Minibinder mutations against an Agenet domain-containing protein

The target is an Agenet domain-containing protein from asterids, possibly a single domain of it.

Target sequence: MAGGSVNMEEIEREAFKRGARIEVNIEEPGFRGSWFTGTVIRTVTKKTRKLFIEYDTLMTDEDSQVRLRESVNVILARPIPPRERVRVFKMSEEVDAFHDDGWWEGVITRVHEGDRYTVYFRPSKEEIEFSGTDLRLHREWVRGDWVPPLEPEGEAAGQDDDMDEDK

Starting binder: MTKEERLIRLIEKLIDLLENGGDEVLNTLKGIGRIMFLIRQIRALLNADEEEAEFEEEDEDEE

Predicted complex (target, then binder):
Amino acid sequence: MAGGSVNMEEIEREAFKRGARIEVNIEEPGFRGSWFTGTVIRTVTKKTRKLFIEYDTLMTDEDSQVRLRESVNVILARPIPPRERVRVFKMSEEVDAFHDDGWWEGVITRVHEGDRYTVYFRPSKEEIEFSGTDLRLHREWVRGDWVPPLEPEGEAAGQDDDMDEDK
Amino acid sequence: MTKEERLIRLIEKLIDLLENGGDEVLNTLKGIGRIMFLIRQIRALLNADEEEAEFEEEDEDEE
């Protein structure tokens, strides 16, 4: 159901309230990228459209225990996507792989036994093997909507339900 | 440590990584991530006063 006008300021303020859990893209715009988790400290500004955030794992220096805070353009932020109930991936699927405290976009290039996968990363041209538990389906946050859309709760219930424990 | 000393330290780390990390720095996710983190740390220090002013102005408007 598309409204005649979408109020992006309202969507952003609801998604990025103080205390909201988010992911931040710290790469330059246009890179298929990485996402790092954090918390909103101050919500989006009206004039400059910036969000003041605190990272979970990026510190002010490598030997500091003080979490880095910075202003980021709100377009670089999104809510944390919910995890899939079923994490079975196929050749050529786009995934995010959890590596060095961040989620990095890559493509499945090999499926192994035991819920393991080889993922290719364009920025580094590496192929790295991951457990399926360290992968998630790659999604984009576009004007308040996930692409692809989130799975409906309960509608896909069946023999492929997350009762399968080999994941 | 002063802001300037912290900034110099972070910049020296970035220069060292680029000069002494070898070609692997740009060819691994770990190396790319370290560069990106250092850049964010440096930018956060450089922009701290401007950021404070921007958010103080917006807070007043929200009252």

All structures and outcomes here are computed predictions, and none has been tested experimentally.

The first candidate puts I32F+G33K into the binder's third helix, and predicted affinity falls. Phe32 keeps isoleucine's contacts with target Trp104, Pro123 and Ser124 and adds Phe31. Lys33 reaches target Phe36, Asp100, Asp101 and Trp104, where glycine only grazed Trp104. However, binder Met36 loses target Trp104 and binder Gln41 loses target Leu58, so the added bulk may unseat the helix. The starting binder remains the current lead.

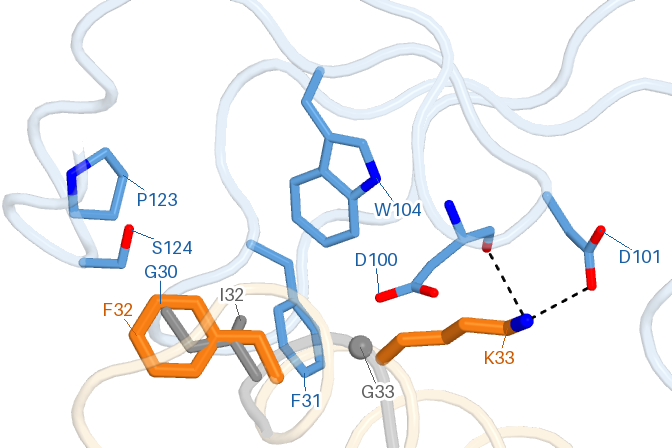
I32F+G33K near target Asp100 and Trp104, with old side chains gray, new ones orange and target residues blue. In every panel, a dashed line is a polar contact in that particular model; some don't hold up in repeat predictions, and the text doesn't count them.

L29M+I32R also lowers predicted affinity. Like leucine, Met29 rests against target His99, Trp104 and Phe121. Arg32 hydrogen bonds to the backbone of target Pro123 but leaves Trp104 and Ser124. A charged group may suit this partly hydrophobic spot poorly, though the mutations are not separated.

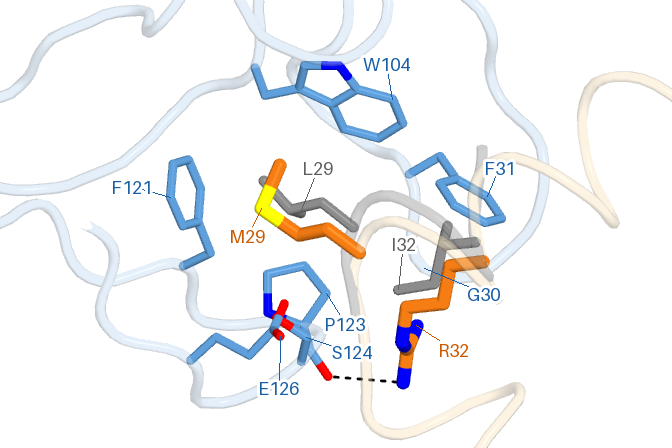
L29M+I32R beside target Trp104, Phe121 and Pro123.

With K13E+L29H, predicted affinity falls sharply. In the first helix, Lys13's salt bridge to target Asp61 gives way to a glutamate near the like charge of target Glu62. The more polar His29 leaves the target's aromatic cluster for Gly30, Pro123 and Ser124, and the binder shifts position. Both repulsion and lost packing could contribute.

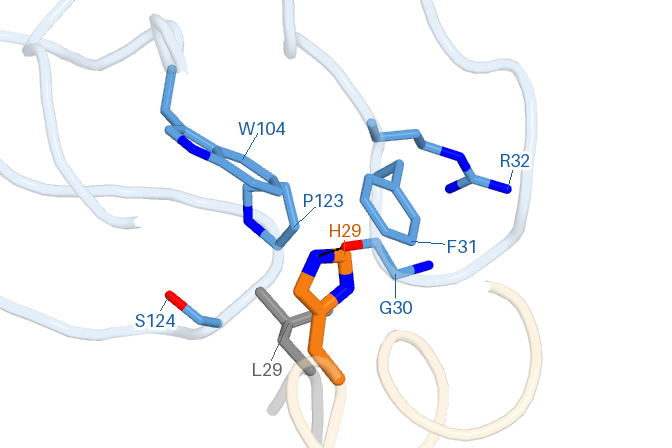
L29H near target Gly30 and Pro123, with the old binder overlaid on the new pose.

G33K+M36A+E51D+D61E raises predicted affinity and becomes the current lead. Lys33 lies against target Phe36 and Trp104 and pairs with Asp100, suiting a side chain with a nonpolar stem and a charged tip. Ala36 trades methionine's contacts with target Ile26 and Trp104 for Phe31, perhaps making room for the lysine. Asp51 keeps the hydrogen bond to the backbone of target Ser71, adds one to its side chain and touches Phe52. Binder Glu61 has no lasting contact. No single mutation can be credited.

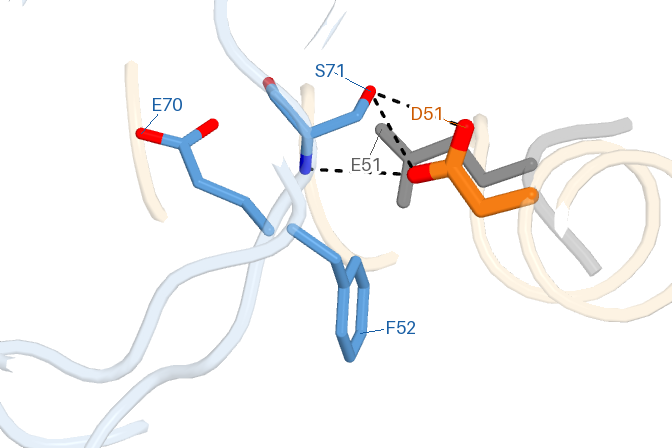
E51D beside target Phe52 and Ser71.

Adding N27T+I32V+A36Y+D51Y to this lead brings a large fall in predicted affinity. Val32 keeps only target Phe31, losing Trp104, Pro123 and Ser124, while Tyr36 extends to target Glu28. Tyr51 still touches target Ser71 but no longer hydrogen bonds to it, and Thr27 stays peripheral. Binder Lys33 also loses target Phe36, suggesting that the helix sits less well.

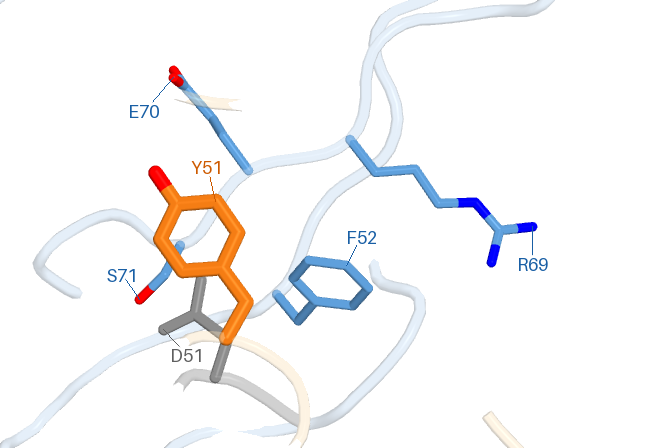
D51Y among target Phe52, Glu70 and Ser71.

Predicted affinity drops with K33R+F55Y. Arg33 moves from target Phe36 and Asp100 toward Gly30 and Phe31. Phe55 was nestled among target Arg42, Thr45, Lys50, Leu51, Phe52 and Ser71, whereas Tyr55 merely brushes Arg42, possibly because its hydroxyl fits poorly. The whole binder shifts, taking its Leu29 off target His99 and Trp104.

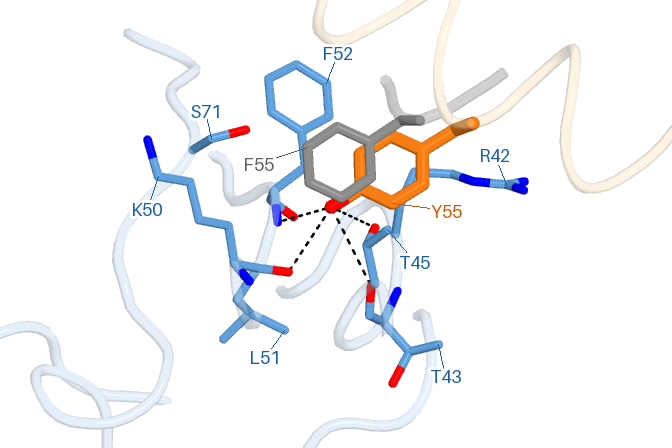
F55Y near target Arg42, Lys50 and Phe52.

R9K+L46E leaves predicted affinity about level, and the current lead stands. Lys9 loses arginine's salt bridges to target Asp61 and Asp63, which suggests that these loop contacts add little. Binder position 46 has no stable target contact with either side chain.

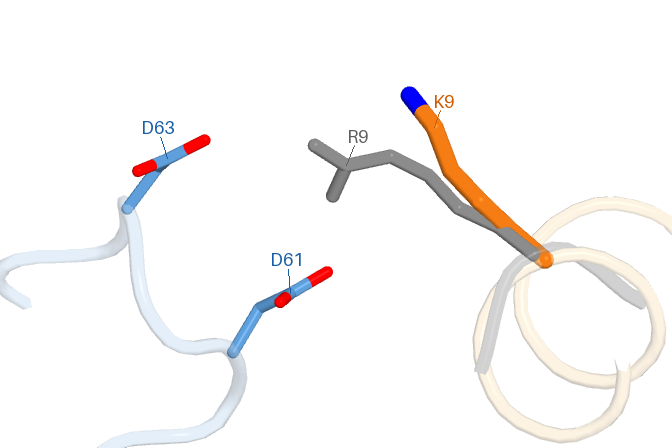
R9K with target Asp61 and Asp63.

The candidate I39V+R40F cuts predicted affinity steeply. Val39 nearly loses touch with target Glu28. Phe40 keeps target Ile26 and Leu58 and adds Phe31, Tyr55 and Leu68, but cannot form arginine's salt bridge to Glu70. Binder Ile32, Lys33 and Gln41 lose packing too. The ring's extra contact apparently does not repay these losses.

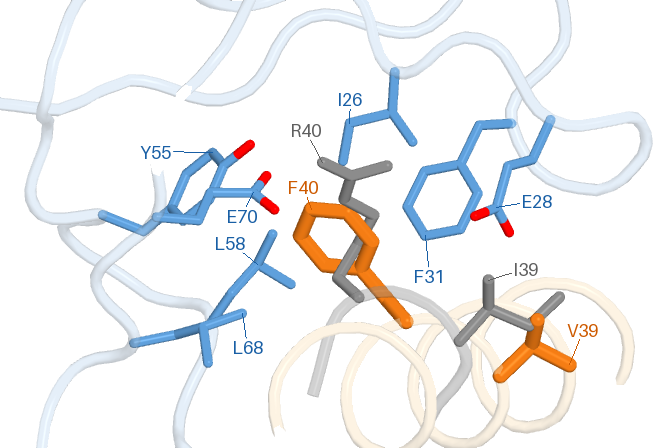
I39V+R40F near target Glu28, Leu58 and Glu70.

Predicted affinity hardly moves with R9K+E12D+I32M+R43D, which is not carried forward. Lys9 pairs with target Asp61 alone, and Asp12 stays off the interface. Met32 loses target Trp104 but holds Phe31, Pro123 and Ser124. Asp43 gives up a salt bridge to target Glu28 and sits near the negative Glu70. These costs may be small, or offset by a new bridge from binder Lys33 to target Asp101.

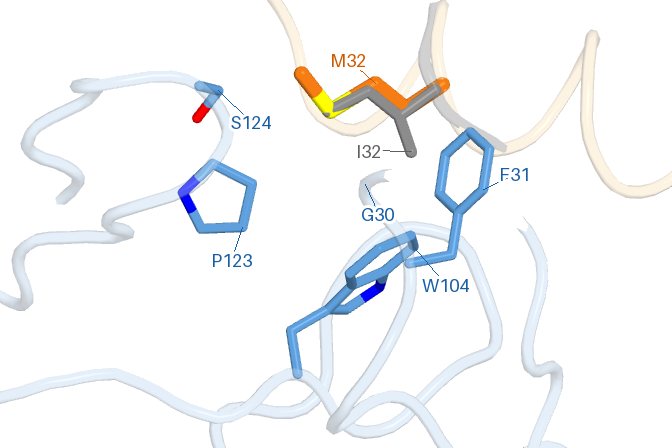
I32M near target Phe31, Trp104 and Pro123.

For L29M+F37V, predicted affinity is essentially unchanged, so the lead stays. Met29 preserves leucine's aromatic contacts and adds target Ser124. The smaller Val37 retains target Leu58 but loses Ile26 and Phe36. Either both hydrophobic replacements are tolerated or their effects cancel.

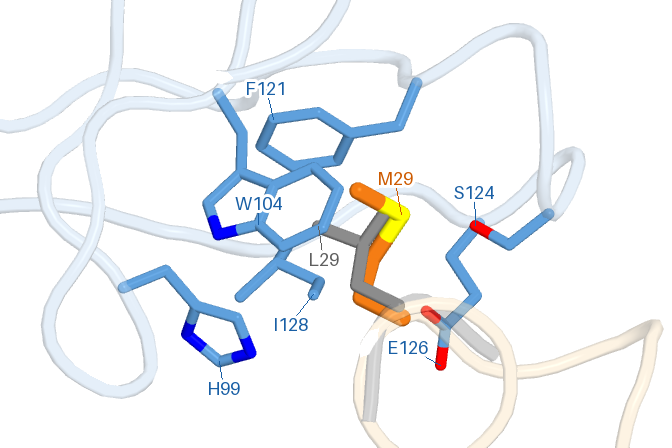
L29M among target His99, Trp104 and Phe121.

I32M+K33R+F37M+R40Y reduces predicted affinity. Tyr40 replaces the salt bridge to target Glu70 with hydrogen bonds to Glu70 and Tyr55, and Met37 exchanges target Ile26 and Phe36 for Phe31. Arg33 still pairs with target Asp100, but Met32 disengages and binder Leu29 loses target His99 and Trp104. Gains in the middle of the helix seem to come at the expense of its start.

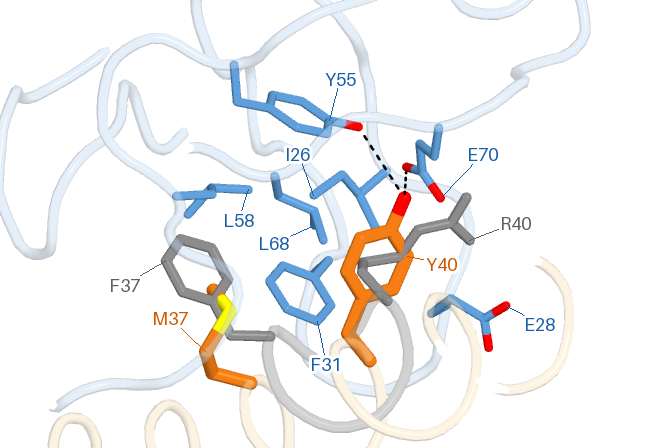
F37M+R40Y near target Tyr55, Leu58 and Glu70.

With K30R+E57I, predicted affinity rises, making this candidate the current lead. Arg30 only skims target Asp100, as lysine did, and binder position 57 has no persistent contact before or after. The contacts do not explain the gain.

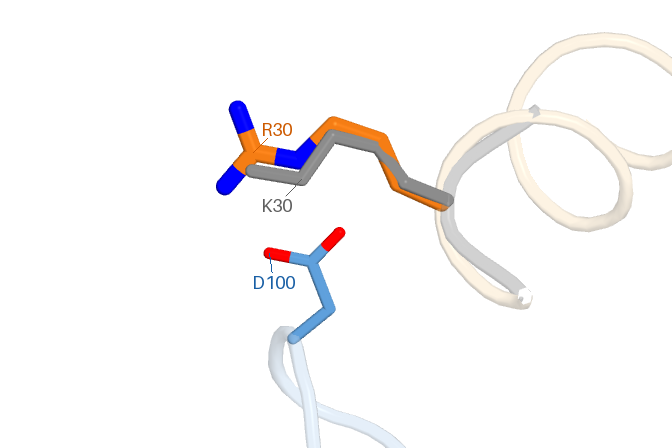
K30R beside target Asp100.

On the new lead, K13Y+L26Y+L29F+F37K sends predicted affinity far down. Tyr13 forfeits salt bridges to target Asp61 and Glu62, and Tyr26 remains marginal. Phe29 keeps the aromatic cluster and reaches target Ile128, while Lys37 swaps packing against target Ile26 and Phe36 for a bridge to Asp101. The lost charge pairs and hydrophobic cover plausibly outweigh the additions.

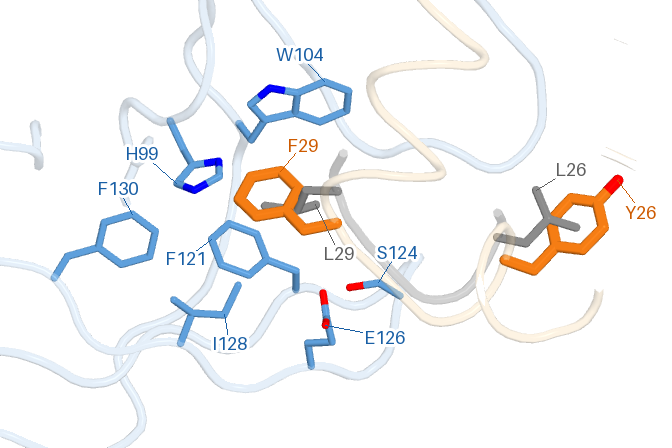
L26Y+L29F near target Trp104, Phe121 and Ile128.

A large fall in predicted affinity follows R9K+L29M+K33R+Q41A. Ala41 is too short to reproduce glutamine's packing against target Leu58 and Thr60, and cannot make its hydrogen bond to the Met59 backbone. Met29 loses target His99 and the backbone hydrogen bond to Glu126, Arg33 loses target Phe36, and Lys9 loses target Asp63. The damage may be cumulative.

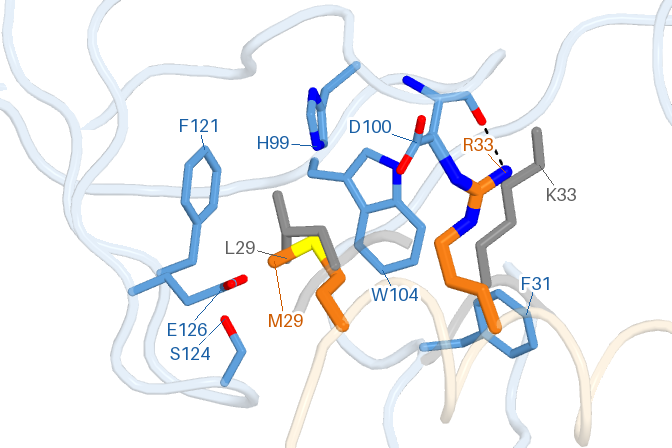
L29M+K33R near target His99, Asp100 and Trp104.

Predicted affinity declines with R9M+F37L+F55W+E63F. Met9 cannot form salt bridges, Leu37 keeps only target Leu58, and binder position 63 stays unengaged. Of phenylalanine's partners, Trp55 retains just target Arg42 and Phe52. As with tyrosine, this hints that the site is sized for a plain phenyl ring.

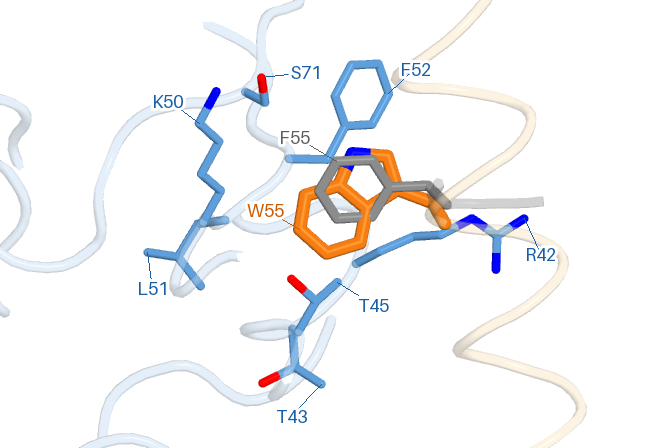
F55W beside target Arg42 and Phe52.

I32F+A36I+F37M+Q41M lowers predicted affinity greatly. Phe32 leaves target Trp104, Pro123 and Ser124 for Pro29, while Ile36 and Met37 both meet target Phe31. Met41 still touches target Leu58 but lacks the amide that bonded to the Met59 backbone. Binder Lys13, Thr28 and Leu29 also lose contacts, suggesting a broadly disturbed fit.

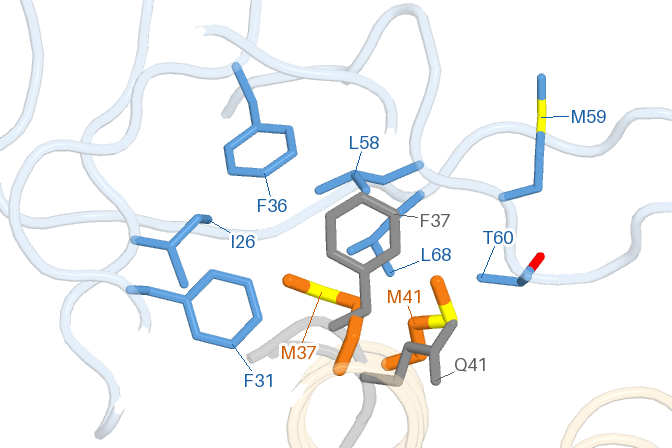
F37M+Q41M near target Phe31, Leu58 and Met59.

The best design carries K30R+G33K+M36A+E51D+E57I+D61E, and its predicted affinity is far above that of the starting binder.

Final binder: MTKEERLIRLIEKLIDLLENGGDEVLNTLRGIKRIAFLIRQIRALLNADEDEAEFEIEDEEEE

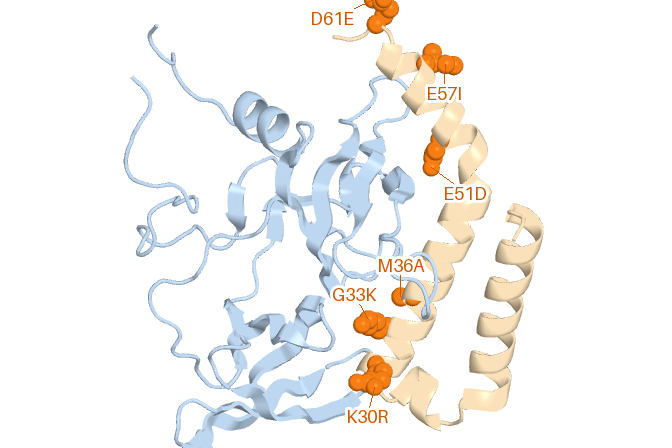
The final complex, with the target pale blue, the binder pale orange and side chains that differ from the start as orange spheres.

The predictions favor a binder whose third helix carries most of the interface. At its start, they favor medium-sized hydrophobic side chains, Leu29 and Ile32, around target Trp104, with methionine tolerated in some combinations. Lys33, accompanied by a small Ala36, spans target Phe36, Trp104 and Asp100. In the middle, binder Phe37 covers target Ile26, Phe36 and Leu58, though valine passes in one candidate. Arg40 supplies positive charge for target Glu28 and Glu70, and Gln41 an amide for the target Met59 backbone. Farther along, the preference is for a short hydrogen bonding Asp51 at target Ser71 and for Phe55 against the target strands around Arg42 and Phe52. In the first helix, Lys13 complements target Asp61 and Glu62, while binder Arg9 appears more replaceable.

The predictions disfavor candidates with histidine at binder position 29, phenylalanine or arginine at 32, an aromatic ring at 40 or a larger side chain at 55, and those that give up Lys13 or Gln41. Because every candidate combines mutations, each of these preferences is an inference.